A binder for this site on a ROK family protein from Frankia faced a mixed chemical problem: it had to cover phenylalanine, leucine and threonine side chains while accommodating nearby acidic groups and backbone carbonyls. The starting point was a helical minibinder of 63 residues. All structures and binding effects described here came from a prediction model, and none was measured in a laboratory.

Target sequence: MYAVDIGASAIKQAIVDTGPPSRIVTALPTLRLPPSPTFHAVQERILTALTGAADVEQVAIATPGAIDADGTVVRAGAIQGYTGIHWPTLLAGFFPDLRGRVHVVNDGAAATWAEYQRRGHTGTHVHFALGSGIGGGIALGGQLALGTPPGPAGLGHILVDPASTVRCSCTRTGCVETLAGARAVRRGYQPSPPAAPRRTSPTARTRVPTVAELVHKTQHGDLAARRTFDAAGYWLGTAAATVLNILAPDVITIGGGLAQAAASATGPDSGYLDAAQQALRQRAVPRLADRAVLTPAAYGPDGPLIGAALLATSDRDL

Starting binder sequence: MSALEEIIKKIEEILGHEVAPDEIEEVRKEIKEKGVDVDDTTKIWKIVRKMVKKFKKRKKKKK

In the starting model, the binder's first helix supplied a salt bridge from Lys10 to target Glu44, while Glu13 and Ile14 lay against target Thr48, with Ile14 also reaching Thr51. On the third helix, Thr41, Trp45, Arg49 and Val52 together covered target Leu47, Thr48, Thr51, Phe94 and Phe95. Arg49 also paired with target Asp97, and Lys56 hydrogen-bonded to the backbone of target Gly52. Each step tested one binder mutation against the template, meaning the best design so far.

Step 1, Lys63Gln, left predicted binding unchanged. Neither side chain at the binder's C-terminal tip made a lasting contact with the target, so the charge there apparently mattered little. The starting design remained the template.

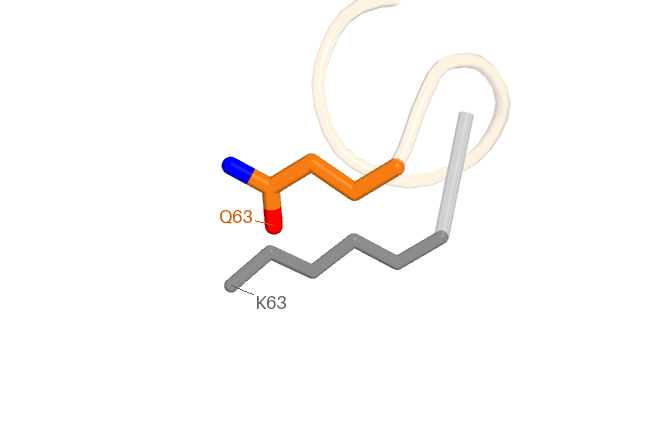
Lys63Gln, with no target residue near enough to draw; close-ups show the old side chain in gray, the new one in orange and target residues in blue. These views use one predicted model apiece and draw its polar contacts as dashes; the text goes by what most predictions agree on, which may be fewer bonds.

In step 2, Val52Ser reduced predicted binding and was discarded. Valine, on the third helix, had rested against target Thr51, whereas the serine variant could not be placed on the target with confidence. A smaller, polar side chain probably gave up useful nonpolar contact.

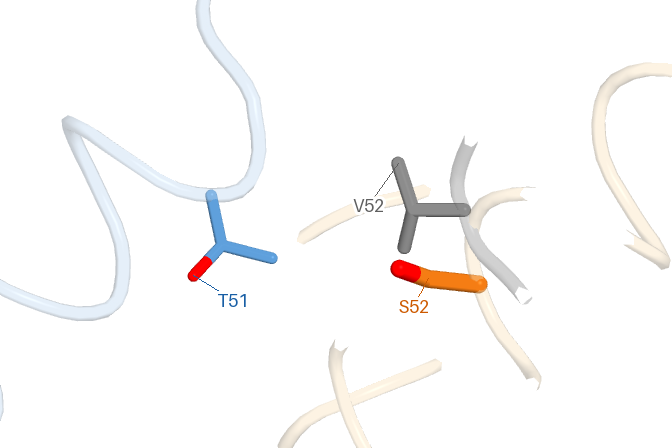
Val52Ser beside target Thr51.

Arg49Leu, in step 3, was predicted to be neutral. Leucine lost the salt bridge to target Asp97 but kept contact with Phe95 and added Thr51 and Phe94. Elsewhere, binder Trp45 gained a hydrogen bond to target Glu44, binder Glu6 came close to that same acid, and binder Thr41 left Phe94. Gains and losses may have cancelled, and arginine stayed.

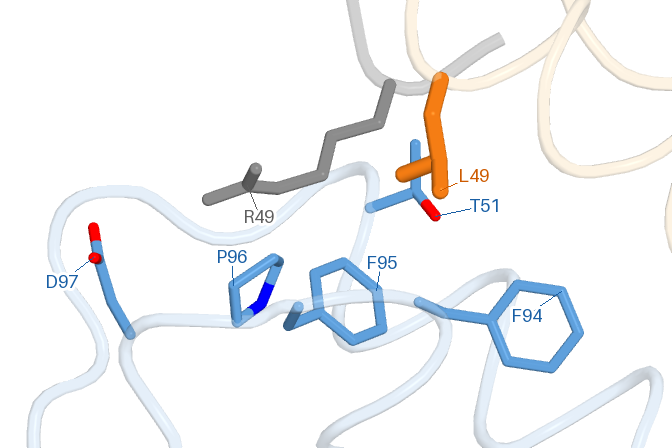
Arg49Leu among target Thr51, Phe94, Phe95, Pro96 and Asp97.

Step 4 tested Thr42Asn, and predicted binding was unchanged. Threonine, on the third helix, had only grazed target Gly93 and Phe94, while asparagine settled against Phe94. Binder Arg49 exchanged its Asp97 salt bridge for a hydrogen bond to the Phe94 backbone. The rearrangement brought no net benefit and was not kept.

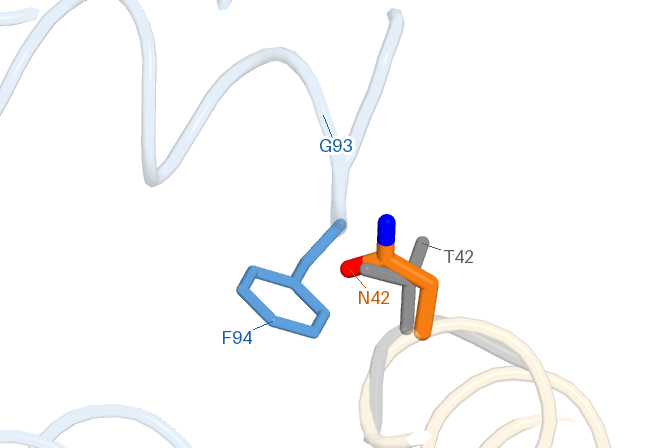
Thr42Asn near target Gly93 and Phe94.

With Glu13Phe in step 5, the design was less likely to bind, by the model. Glutamate had lain against target Thr48, and the variant had no reliable pose. A rigid aromatic ring may have fitted this spot on the first helix poorly, though the contacts could not establish why. Glutamate was retained.

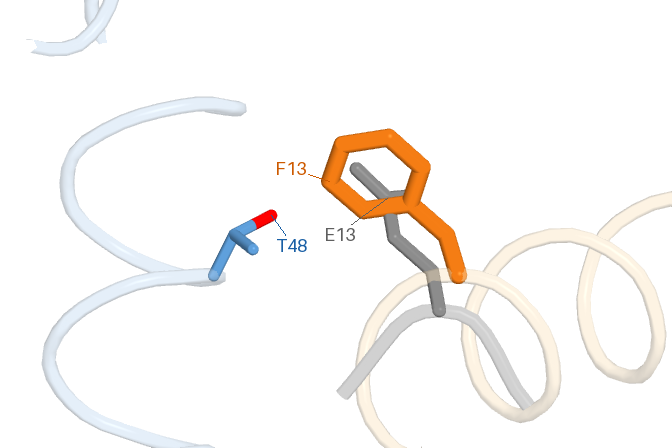
Glu13Phe beside target Thr48.

Step 6, Glu6Arg, improved predicted binding. Glutamate on the first helix had made no steady contact, and arginine only brushed target Glu44, but reversing the charge near an acid plausibly made the approach more favorable. Binder Trp45 gained a hydrogen bond to Glu44, Thr42 settled on target Phe94 and Arg49 reached target Thr51, although Ile14 lost touch with target Thr48. This variant became the template.

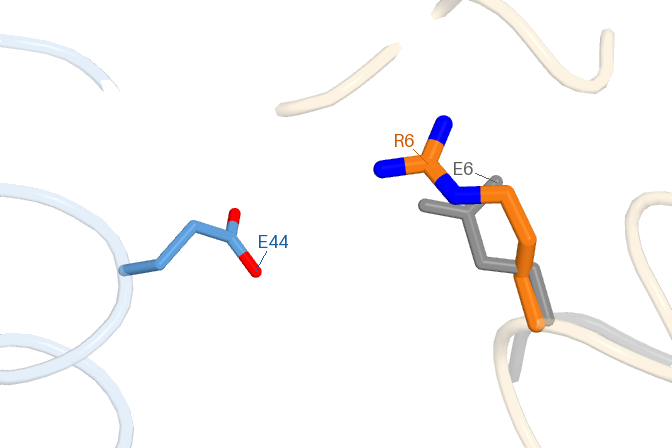
Glu6Arg near target Glu44.

Lys46Arg followed in step 7 and was predicted to be strongly beneficial. Lysine, on the third helix, had touched only target Phe94. Arginine hydrogen-bonded to the backbone of Gly93 and Phe94 and lay against Phe94, Phe95 and Pro96. Its flat guanidinium group can donate several hydrogen bonds at once, which likely suited the carbonyls where this target helix ends.

In the same model, binder Ile14 regained target Thr48, Trp45 reached target Phe95 while losing its Glu44 hydrogen bond, and Lys53 paired with target Asp55. The design carrying both new arginines became the template.

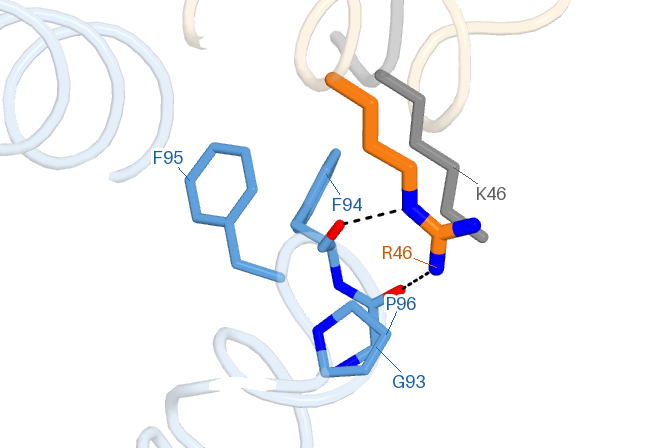
Lys46Arg with target Gly93, Phe94, Phe95 and Pro96.

In step 8, Lys56Arg was neutral in the prediction. Arginine preserved the hydrogen bond to the backbone of target Gly52 and added some contact with that residue, while the bridge from binder Lys53 to target Asp55 disappeared. Either donor seemed adequate here, and lysine stayed.

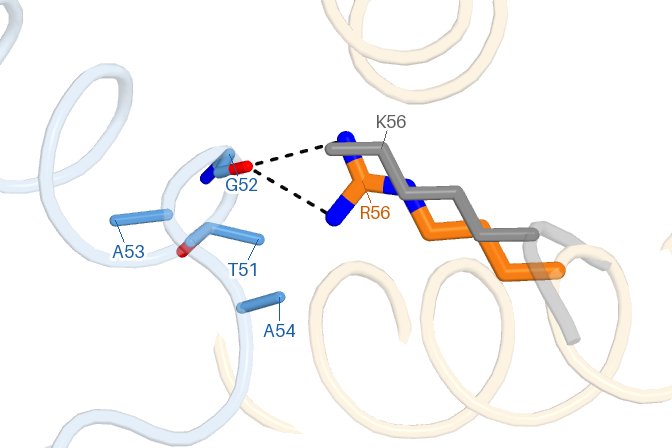
Lys56Arg near target Thr51, Gly52, Ala53 and Ala54.

Step 9, Arg49Lys, sharply reduced predicted binding and was rejected. Lysine still touched target Thr51 and Phe95 but made no salt bridge to Asp97, so positive charge alone did not replace arginine. The missing bridge was probably only part of the explanation, since leucine had lacked it without penalty on the earlier template, perhaps compensating through nonpolar packing.

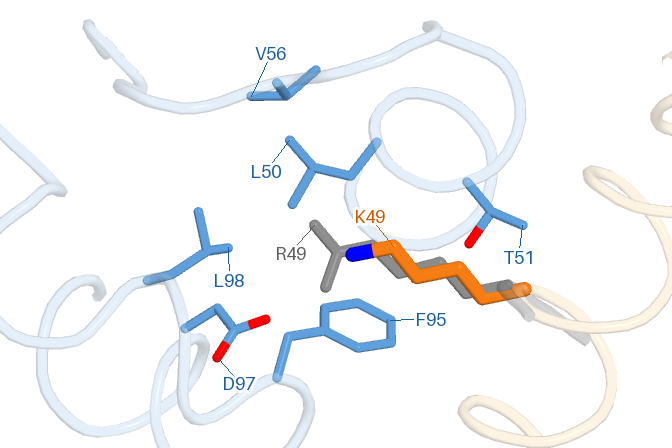
Arg49Lys among target Leu50, Thr51, Val56, Phe95, Asp97 and Leu98.

Predicted binding was unchanged by Lys59Glu in step 10. Neither residue, late in the third helix, engaged the target steadily. Binder Lys53 again lost its pairing with target Asp55, suggesting that this bridge contributed little. The template stood.

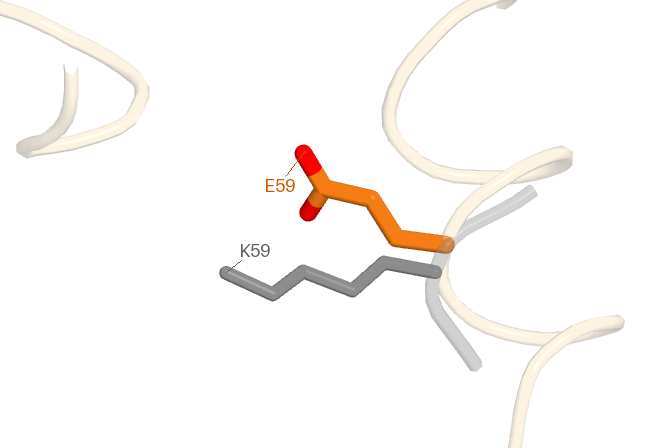
Lys59Glu, with no target residue close enough to be shown.

Thr42Ser, in step 11, was predicted to be deleterious and was dropped. Both residues touched target Phe94, so the contacts did not explain the decline. Serine is smaller than either threonine or the asparagine tolerated earlier, and may have covered the ring less fully.

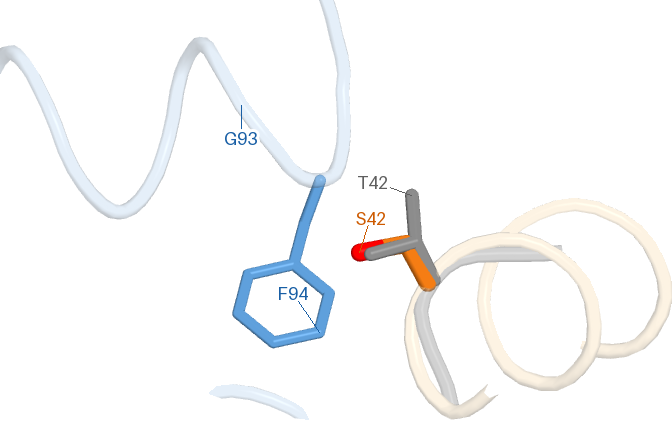
Thr42Ser near target Gly93 and Phe94.

After Thr41Asp in step 12, the design was about as likely to bind as before, by the model. Threonine had rested on target Phe94, which aspartate hardly reached, and the bridge from binder Lys53 to target Asp55 was absent. This third-helix contact appeared peripheral, and the mutation was not adopted.

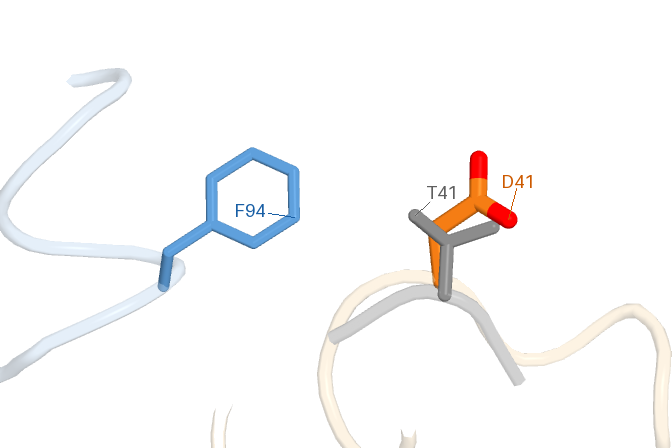
Thr41Asp beside target Phe94.

Step 13 introduced Ile14Leu, which greatly reduced predicted binding. Leucine touched target Thr48 and Thr51 just as isoleucine had, but binder Val52 lost its contact with Thr51 and Trp45 gained one. Moving the side chain's branch point apparently disturbed how the two binder helices shared this surface. Isoleucine was kept.

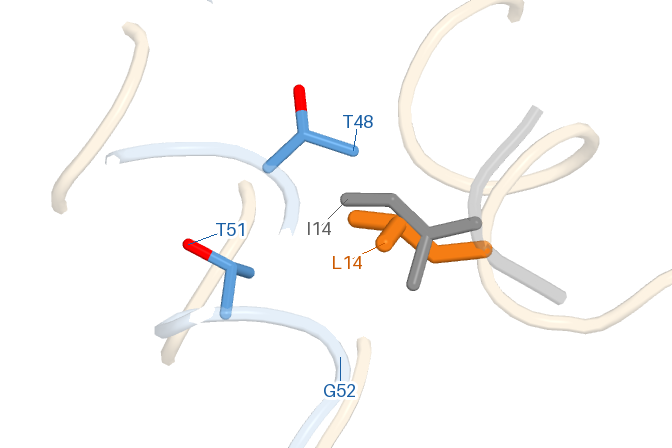
Ile14Leu with target Thr48, Thr51 and Gly52.

Arg46Met, in step 14, made the design much less likely to bind, by the model. Methionine only skimmed target Phe94, losing the backbone hydrogen bonds and the contacts with Phe95 and Pro96, and binder Ile14 left target Thr48. Together with the lysine comparison, this suggested that the guanidinium group mattered more than length or charge alone. Arginine remained.

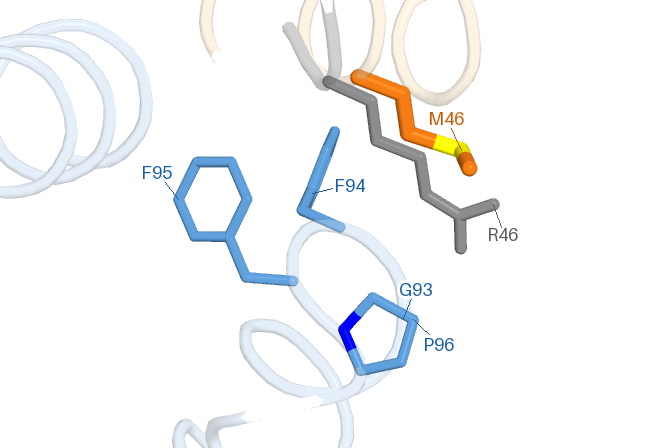
Arg46Met with target Gly93, Phe94, Phe95 and Pro96.

In step 15, Arg49Trp was predicted to be strongly deleterious and was set aside. Tryptophan touched target Leu50, Thr51 and Phe95 but could not form the Asp97 salt bridge. Binder Lys53 traded target Asp55 for backbone hydrogen bonds to target Thr51 and Ala53, while binder Arg46 no longer lay against Phe94 or Phe95. Unlike the smaller leucine, the bulky ring may have gained its contacts at the expense of a neighbor.

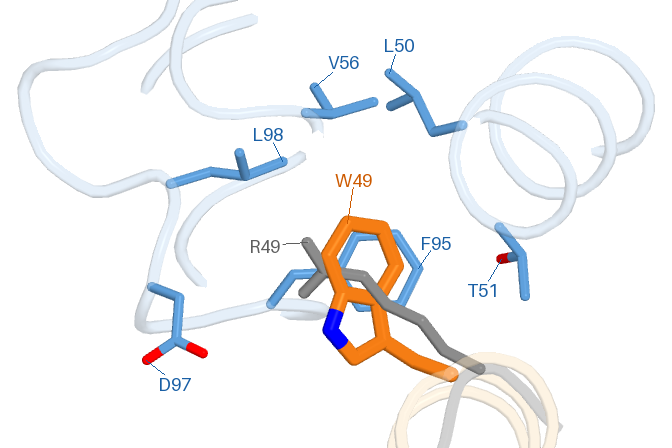
Arg49Trp among target Leu50, Thr51, Val56, Phe95, Asp97 and Leu98.

Step 16, Trp45Gln, reduced predicted binding severely and was not carried forward. Tryptophan had spanned target Leu47, Thr48, Phe94 and Phe95, and the model found no convincing pose for the glutamine variant. A smaller, polar side chain presumably could not cover this largely nonpolar patch.

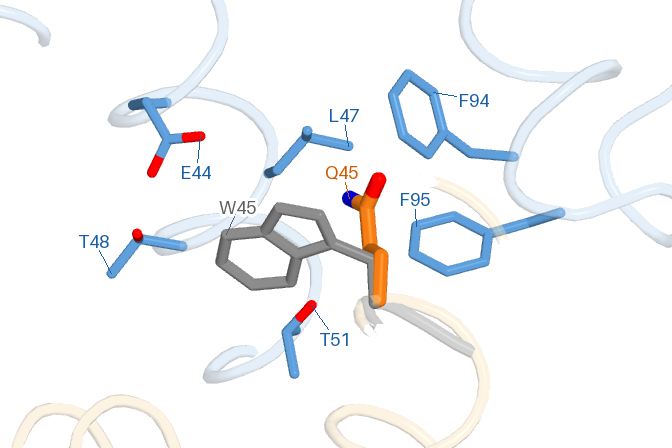
Trp45Gln, laid onto the template's pose, with target Glu44, Leu47, Thr48, Thr51, Phe94 and Phe95.

The best design overall was the template from step 7, carrying Glu6Arg and Lys46Arg. Its predicted binding was greatly improved over the start, and its interface was modelled with confidence.

Final binder sequence: MSALERIIKKIEEILGHEVAPDEIEEVRKEIKEKGVDVDDTTKIWRIVRKMVKKFKKRKKKKK

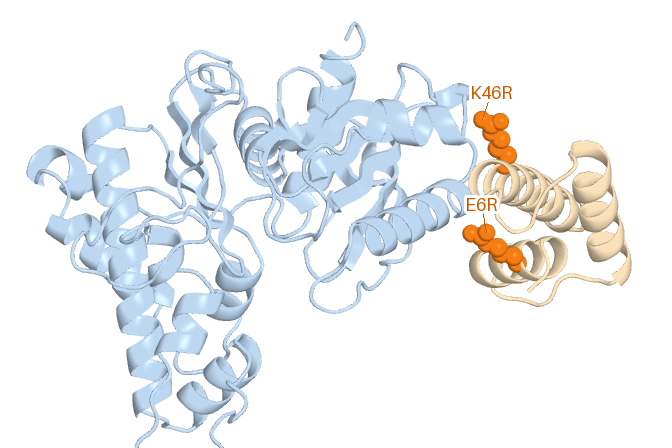
The whole final complex, with the target in pale blue, the binder in pale orange and the side chains changed by Glu6Arg and Lys46Arg as orange spheres.

For this target, the predictions favored a closely fitted nonpolar center: binder Trp45 over target Leu47, Thr48, Phe94 and Phe95, with the beta-branched Ile14 and Val52 against target Thr51. Around it, they favored arginine at binder position 46 for the backbone of target Gly93 and Phe94, and arginine at 49 to combine packing with a bridge to target Asp97, although leucine was tolerated there on the starting template. Near target Glu44, where binder Lys10 kept its salt bridge, arginine was preferred to glutamate at position 6. Either lysine or arginine at binder position 56 served the backbone of target Gly52.

Binder positions 41, 59 and 63 tolerated the changes tried, and the bridge from Lys53 seemed dispensable. The predictions argued against smaller polar residues at binder positions 45 and 52, serine at 42, bulky aromatics at 13 and 49, and methionine at 46. They also disfavored swaps that looked conservative, namely leucine at 14 and lysine at 46 or 49, where side-chain shape appeared to matter as much as chemical class.